# Tuning a nanobody against an antitoxin domain

The starting design is a 114-residue nanobody that sits on a mostly helical surface of its target, an antitoxin Xre/MbcA/ParS-like toxin-binding domain-containing protein from Gammaproteobacteria.

Target: MTQKMNLEDRIALTRAIVGLLDSWGLGAAEQIALLALPEGTRPGAVRQYRQSTPFPESAQLMERIEHLIGIADALRTSYPHNAHMGNIWMNRVNHRFDNRTPLRAMLEDGLGGIIAVRTHLDCAYDWHISGSGAKPG

Starting design: DVQLQESGGGLVQAGGSLRLSCAASGSIDSFHVLGWWRQAPGKEREFVARINSNGDTDLADSVKGRFTISIDSAENTLALQMNRLKPEDTAVYYCFALRSRLYWGQGTQVTVSS

Structure prediction before any mutation:
């Protein structure tokens, strides 16, 4: 589906992803950085993406989107009884990310940070059950 | 696969109200983003409203103050309350949802007569 989307689906996905990142508390500049939008993209572009402009066609962008959706899925799996705990976790300082928030780690470390956060959430399931901190994964 | 089914469409006089519902084949709370789009005859599908899993909402300027989007966890449905309807609100209304990918409903017709 992600490889062969018509314009309407691209616009709908674009608006949905911006909405997801808004829910994590990211401002326009942070969303541009997290999605690796082209150099020179201005905060005003995010307003256009909320309306009727699709993201640029880019394999790098789509890879980041897929991982960000995967993080959202993992947060839901880790906190099935409280939908807001995922947002709280994303915004709390975590020693596993060099005493940064998971969001900060993703913004600073790029795709590697995004993958690290996603991987950590799989390992944090074991921590949640055991009552200890997340294990290296 | 996720299946989405809209209901509640119909014919209503201008100034009237209508409530659309969208049922999902799984838990409505499992989606990251839910919303409504609409398509009038001969026009492109356009955004109407969105609600995130944390309850934050966004509405198109053309419907702000008239439409409200909400999740009814007890009924396991997404809802769109449409008040003060105008003939230009006439369209097929589609439910959409984001989880692992985008899902669309089949659409429900809303017709607003003058």
């Amino acid at each position: 589906m992600t490889q062969k989307m018509n314009l309407e689906d691209r616009i709908a996905l674009t608006r949905a992803i911006v909405g997801l990142l808004d829910s994590w508390g990211l401002g326009a500049a942070e969303q541009i950085a997290l999605l690796a939008l082209p150099e020179g993209t201005r905060p005003g572009a995010v307003r256009q993406y909320r309306q009727s402009t699709p993201f640029p066609e880019s394999a790098q962008l789509m890879e980041r989107i897929e991982h960000l959706i995967g993080i959202a899925d993992a947060l839901r799996t880790s906190y099935p009884h409280n939908a807001h705990m995922g947002n709280i976790w994303m915004n709390r300082v975590n020693h596993r990310f060099d005493n940064r928030t998971p969001l900060r780690a993703m913004l600073e470390d790029g795709l590697g940070g995004i993958i690290a956060v996603r991987t950590h959430l799989d390992c944090a399931y074991d921590w949640h059950i055991s009552g200890s901190g997340a294990k290296p994964g | 696969d996720v299946q989405l089914q809209e209901s509640g469409g119909g014919l209503v006089q201008a100034g009237g109200s209508l409530r659309l519902s969208c049922a999902a084949s799984g838990s409505i709370d499992s989606f990251h983003v839910l919303g409504w789009w609409r398509q009038a005859p001969g026009k492109e599908r356009e955004f109407v409203a969105r609600i995130n899993s944390n309850g934050d909402t966004d509405l198109a300027d053309s419907v702000k103050g008239r439409f409200t989007i909400s999740i009814d966890s007890a009924e396991n449905t997404l809802a769109l309350q449409m008040n003060r309807l105008k003939p230009e609100d006439t369209a097929v209304y589609y439910c959409f949802a984001l989880r692992s990918r985008l899902y669309w409903g089949q659409g429900t017709q809303v017709t607003v007569s003058s």

Numbering runs sequentially along each chain. The binder's framework and CDR3 lie along the target helix carrying Ala12, Arg15 and Ala16. CDR2 meets target Gly19 and Ser23, while CDR1 reaches target Asp73 and Arg76. All structures and binding outcomes here are computed, not measured. Each step makes replacements in the current lead, the best binder so far.

## Step 1: Arg99→Tyr

Q: CDR3's Arg99 only grazes target Ile69 and Asp73. Could tyrosine weaken the interaction?

A: Unlikely; predicted binding stays similar, and the starting design remains the current lead. Tyr99 lies against Asp73 and hydrogen-bonds to it, perhaps just compensating for the lost positive charge.

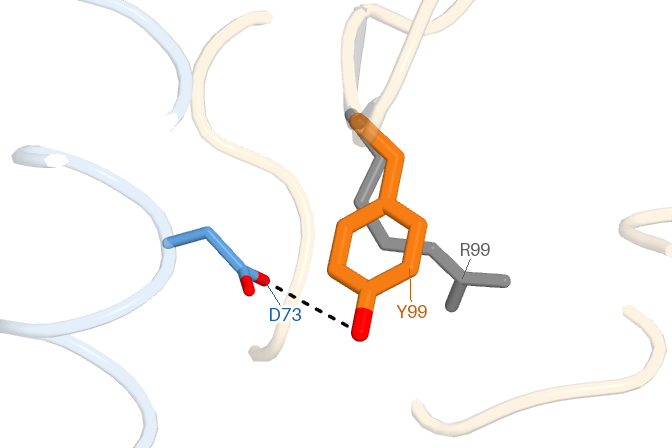
Arg99→Tyr beside target Asp73, with the old side chain gray, the new one orange and the target blue. Each close-up shows one of several predicted models, with close polar atoms joined by dashes; the text counts only contacts that most of the models share.

## Step 2: Val33→Ile/Asp58→Glu

Q: CDR1's Val33 rests on target Ala16 and Leu20; CDR2's Asp58 brushes target Arg15. What is the predicted consequence of lengthening both?

A: None, so the pair is set aside. Ile33 trades Leu20 for target Gly19. Glu58 forms a salt bridge with Arg15, as does binder Arg50 with target Asp22, without evident benefit.

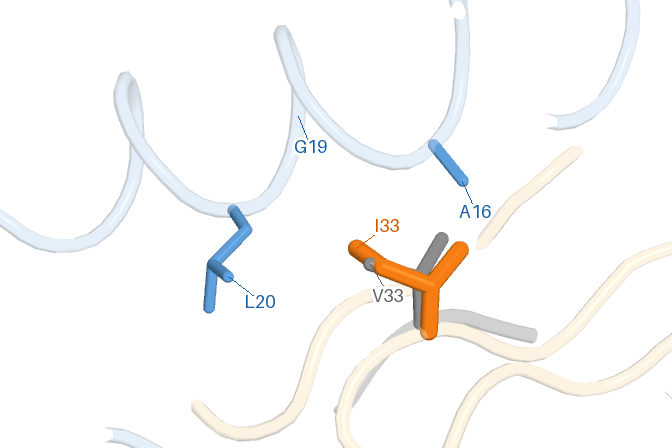
Val33→Ile with target Ala16, Gly19 and Leu20.

## Step 3: Leu98→Val

Q: CDR3's Leu98 sits against target Ala16. Any binding penalty from valine?

A: Yes, a predicted penalty, so leucine stays. No reliable pose emerges, but valine may be too short to cover alanine's small methyl group.

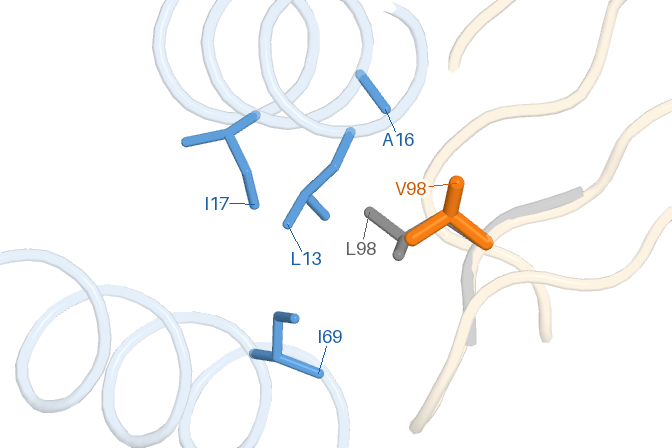
Leu98→Val overlaid on the earlier pose, with target Leu13, Ala16, Ile17 and Ile69.

## Step 4: Ser30→Gly/His32→Tyr/Val33→Ala

Q: In CDR1, Ser30 skims target Arg76, His32 contacts target Ala72 and hydrogen-bonds to Asp73, and Val33 covers target Ala16 and Leu20. Suppose all three are replaced: what happens to binding?

A: It is predicted to weaken, and the set is dropped. The pose is uncertain. Losing histidine's hydrogen bond or valine's packing could matter, but the effects cannot be separated.

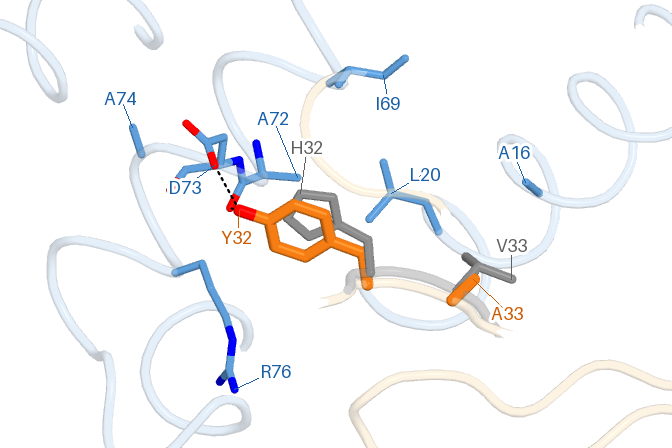
His32→Tyr/Val33→Ala with target residues including Ala16, Leu20, Ala72 and Asp73.

## Step 5: Ser30→Arg

Q: Ser30 has only marginal contact with target Arg76. Does arginine favour binding or disfavour it?

A: Favours it, in the prediction, and Arg30 joins the current lead. It forms a salt bridge with target Asp73 and a hydrogen bond to Thr77. Its long, positive side chain probably reaches partners that serine cannot.

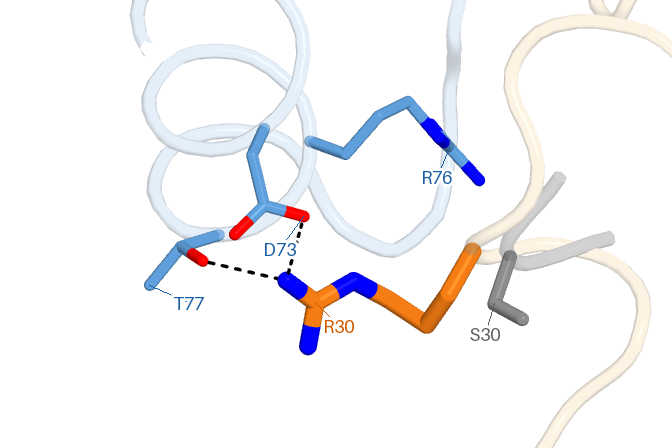
Ser30→Arg with target Asp73, Arg76 and Thr77.

## Step 6: Val33→Tyr/Ser53→Met/Asp58→Tyr

Q: Val33 now rests on target Ala16, CDR2's Ser53 grazes target Ala83, and Asp58 salt-bridges target Arg15. Would this variant lose grip?

A: Yes, its modelled grip loosens greatly, and it is discarded. No dependable pose results. The bulkier side chains may crowd the interface, and tyrosine cannot keep the salt bridge.

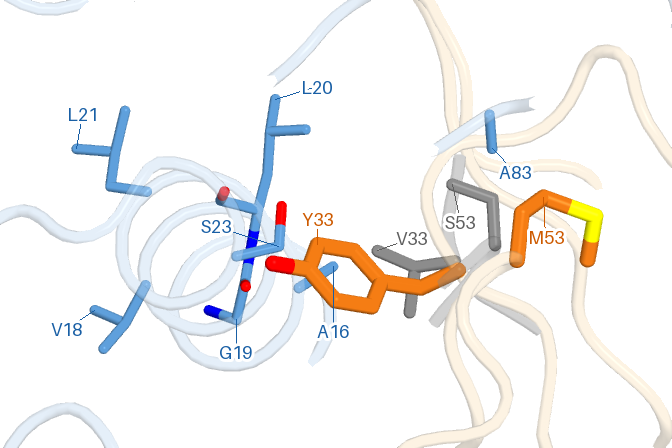
Val33→Tyr/Ser53→Met overlaid on the earlier pose, with target residues including Ala16, Leu20 and Ala83.

## Step 7: Arg50→Lys/Phe96→Ala/Leu98→Lys

Q: CDR2's Arg50 lightly touches target Arg15 and Gly19; CDR3's Phe96 skims target Ala16, which Leu98 covers. Could these replacements weaken the interaction?

A: Yes, it is predicted to weaken sharply, so none is kept. The pose is unresolved. A charged lysine against nonpolar Ala16 is one plausible cause, though it is not tested alone.

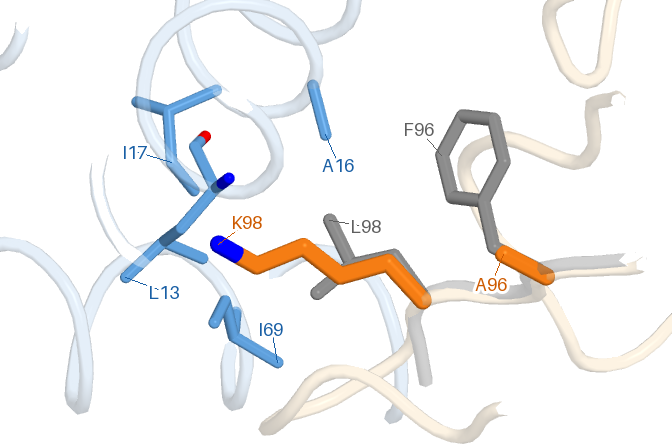
Phe96→Ala/Leu98→Lys overlaid on the earlier pose, with target Leu13, Ala16, Ile17 and Ile69.

## Step 8: Val33→Ile/Asn54→Leu

Q: Val33 contacts target Ala16, while CDR2's Asn54 brushes target Ser23, His84 and Asn87. Which word describes the predicted binding consequence?

A: Decline. It is steep, and the pair is dropped. No trustworthy pose explains it, but Ile33 is tolerated in step 2, so suspicion falls on Leu54.

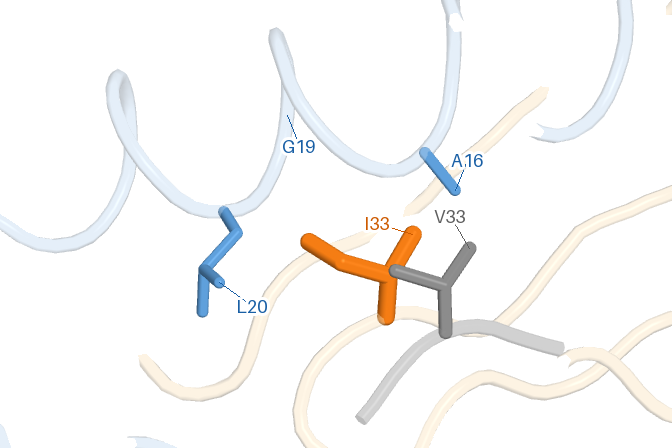
Val33→Ile beside target Ala16, Gly19 and Leu20.

## Step 9: Asn52→Gly/Leu98→Ala

Q: CDR2's Asn52 hydrogen-bonds to the backbone of target Gly19, and Leu98 leans on target Ala16. Any penalty from shrinking both?

A: Yes, a computed penalty; the current lead stands. The binder shifts, with Gly52 grazing target Trp127 and Ala98 against target Asp126. Removing two contacts with the same helix may release the original pose.

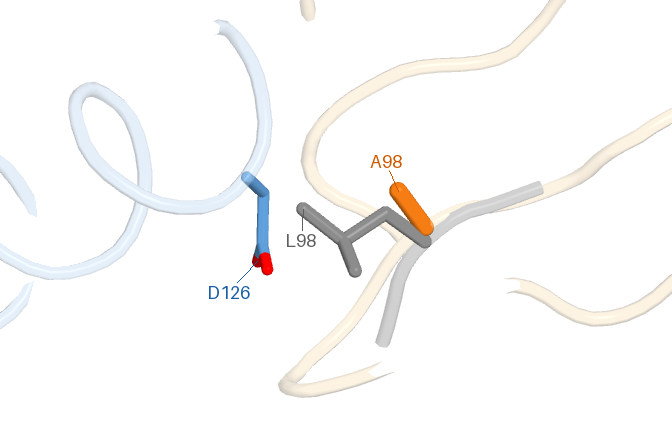
Leu98→Ala with target Asp126, the old binder overlaid on the new pose.

## Step 10: Asn54→Leu

Q: Asn54 lies just within reach of target Ser23, His84 and Asn87. Suppose leucine is introduced alone: what happens?

A: Predicted binding weakens greatly, so asparagine stays. No clear pose emerges, and such light contacts hardly explain the loss, but this replacement could account for step 8 by itself.

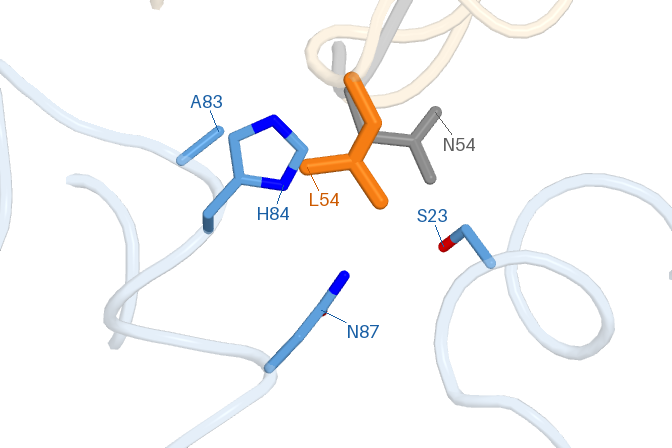
Asn54→Leu overlaid on the earlier pose, with target Ser23, Ala83, His84 and Asn87.

## Step 11: Asp29→Asn/Asp58→Glu

Q: CDR1's Asp29 hydrogen-bonds through its backbone to target Arg76, and Asp58 pairs with target Arg15. Do these replacements favour binding or disfavour it?

A: They favour predicted binding, and both are carried forward. The two contacts persist, leaving the gain unexplained. Less negative charge near target Asp73 might help, as might glutamate's longer reach.

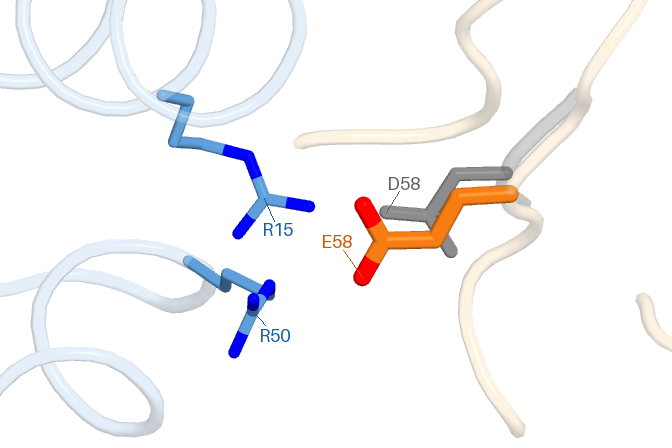
Asp58→Glu with the target's Arg15 and Arg50.

## Step 12: Ser100→Arg

Q: CDR3's Ser100 skims target Ile69 and Asp73. With arginine here, would the binder lose grip?

A: No, its modelled grip tightens, and Arg100 enters the current lead. It only brushes Ile69, though binder Val33 gains packing against target Gly19 and Leu20. The benefit may come from subtle reseating or longer-range attraction to Asp73.

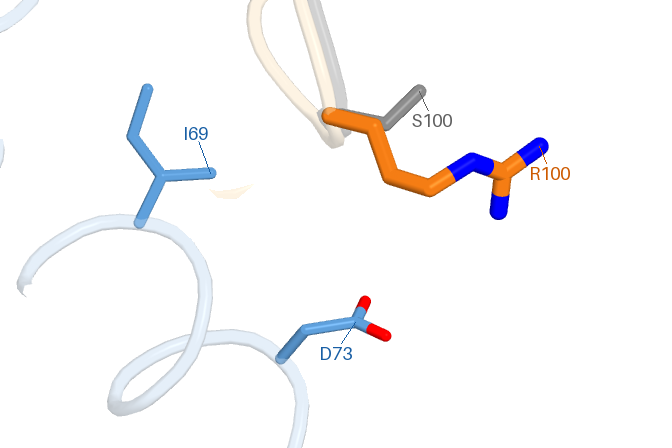
Ser100→Arg with target Ile69 and Asp73.

## Step 13: Val33→Ile/Asn54→Leu

Q: Val33 now covers target Ala16, Gly19 and Leu20; Asn54 rests on target Ser23 and hydrogen-bonds to His84. Could the pair weaken this interaction?

A: Yes, a large loss is predicted, and neither is kept. The pose is uncertain, but leucine cannot supply asparagine's hydrogen bond, which may matter in this version of the loop.

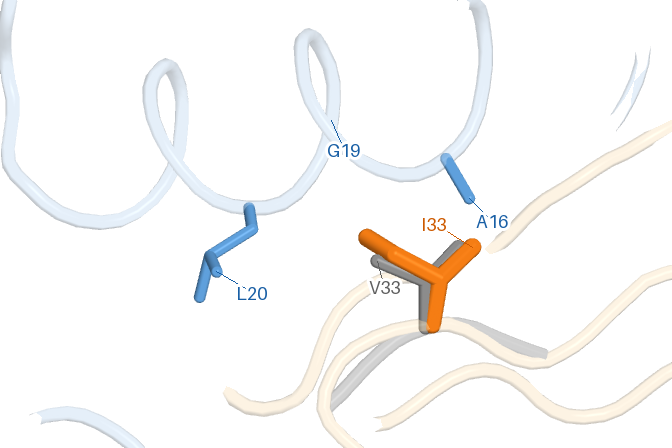
Val33→Ile overlaid on the earlier pose, with target Ala16, Gly19 and Leu20.

## Step 14: Arg30→Lys/Asn54→Gly

Q: Arg30 engages target Asp73 and Thr77, and Asn54 meets target Ser23 and His84. What is the predicted consequence?

A: Decline. It is large, and the current lead stands. The binder repositions, leaving neither new residue in steady contact. Losing polar anchors in two loops at once may be responsible.

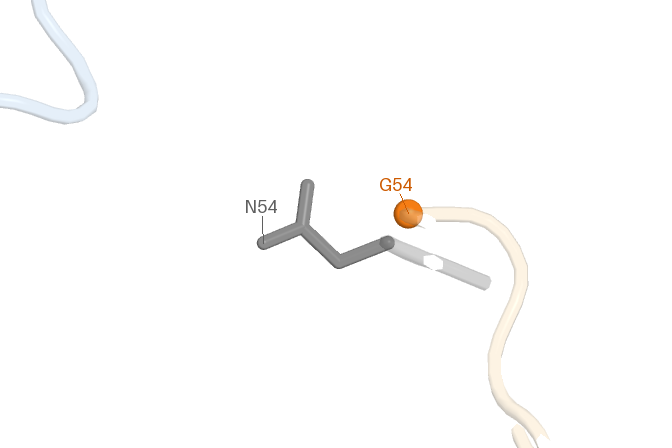
Asn54→Gly, with the old binder overlaid on the new pose.

## Step 15: Asn54→Leu

Q: Asn54 still contacts target Ser23 and hydrogen-bonds to His84. Any penalty from leucine alone in the current lead?

A: Yes, a heavy predicted penalty, so it is dropped. The binder docks differently, with Leu54 against target Arg96. This suggests that CDR2, as it stands, accommodates leucine poorly at the original site.

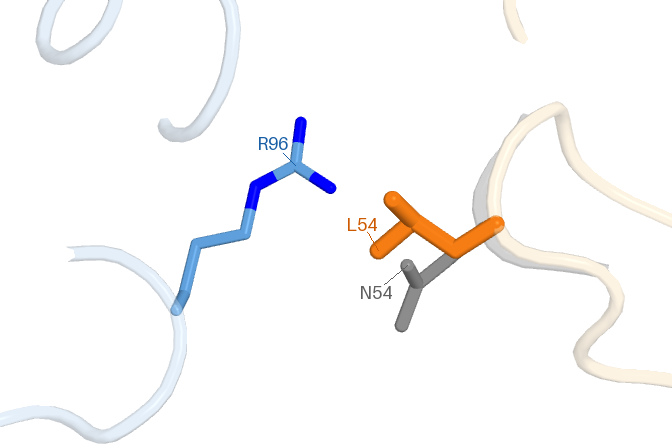
Asn54→Leu with target Arg96, the old binder overlaid on the new pose.

## Step 16: Phe96→Leu/Leu98→Ile

Q: Phe96 grazes target Ala16, and Leu98 presses against it. Suppose both are replaced: what happens to binding?

A: It is expected to weaken greatly, so both originals stay. No convincing pose is found. Since both replacements remain hydrophobic, shape probably matters at one or both positions.

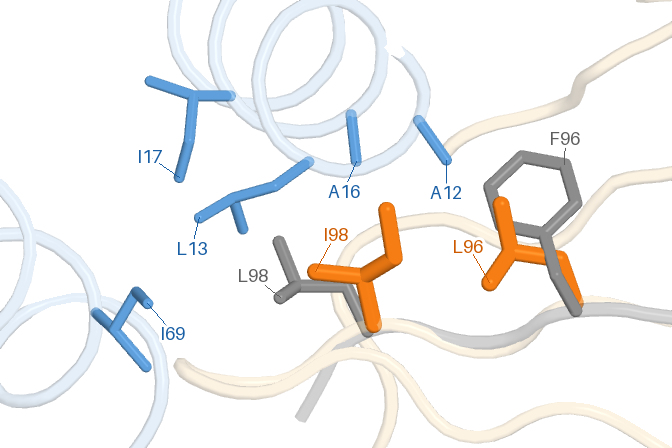
Phe96→Leu/Leu98→Ile overlaid on the earlier pose, with target residues including Ala12, Leu13 and Ala16.

## Step 17: Val33→Ile/Asn52→Asp/Asn54→Leu

Q: Val33 covers target Ala16, Gly19 and Leu20. Asn52 and Asn54 both touch target Ser23, hydrogen-bonding to the Gly19 backbone and target His84 respectively. Does replacing all three favour binding or disfavour it?

A: Favours it, as modelled, and all three are kept. Ile33 contacts Ala16 and Gly19, Asp52 merely brushes Ser23, and Leu54 nestles against target Ser23, Ala83 and His84. Binder Arg30 gains a hydrogen bond to target Asp73's backbone, and binder Arg50 no longer sits near the target's like-charged Arg50.

Only Asn52→Asp distinguishes this variant from step 13, so it makes the difference in this combination. Giving up the Gly19 hydrogen bond may free CDR2 to seat leucine. Asp52 is never tested alone.

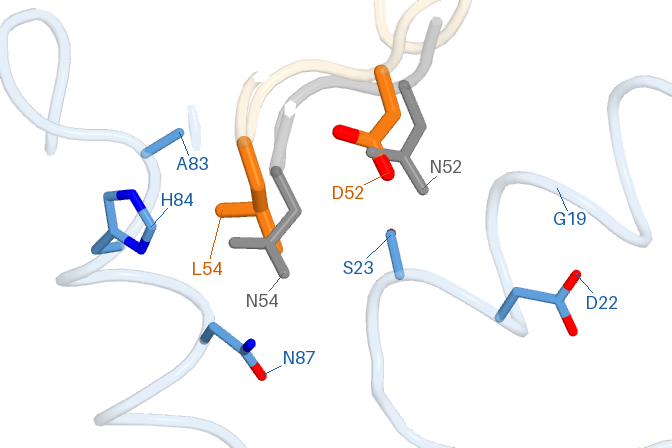
Asn52→Asp/Asn54→Leu with target residues including Gly19, Ser23, Ala83 and His84.

## What this target wants from a binder

The best design carries Asp29→Asn/Ser30→Arg/Val33→Ile/Asn52→Asp/Asn54→Leu/Asp58→Glu/Ser100→Arg. It is predicted to bind far better than the start, with a confidently modelled interface.

Final design: DVQLQESGGGLVQAGGSLRLSCAASGSINRFHILGWWRQAPGKEREFVARIDSLGDTELADSVKGRFTISIDSAENTLALQMNRLKPEDTAVYYCFALRRRLYWGQGTQVTVSS

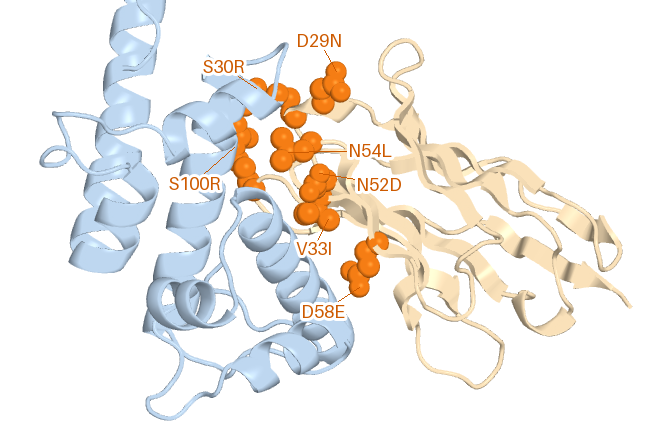
The final complex, with the target pale blue, the binder pale orange and side chains that differ from the start as orange spheres.

The predictions favour positive charge around target Asp73, which finally forms salt bridges with binder Arg30, Arg99 and Arg100, while His32 packs alongside. Position 99 also tolerates tyrosine in the starting design. Elsewhere, binder Glu58 complements target Arg15, and binder Arg50 pairs with target Asp22.

Along the target's Ala12–Ala16 face, they favour closely fitted hydrophobic side chains: leucine at 98, valine or isoleucine at 33, and the unvaried Trp37, Leu102 and Trp104. In CDR2, they favour either asparagine at both 52 and 54 or, better, Asp52 with Leu54 and Ile33.

They argue against Leu54 while Asn52 remains, against the bulky combination at 33, 53 and 58, and against disturbing Leu98: every variant that replaces it has weaker predicted binding.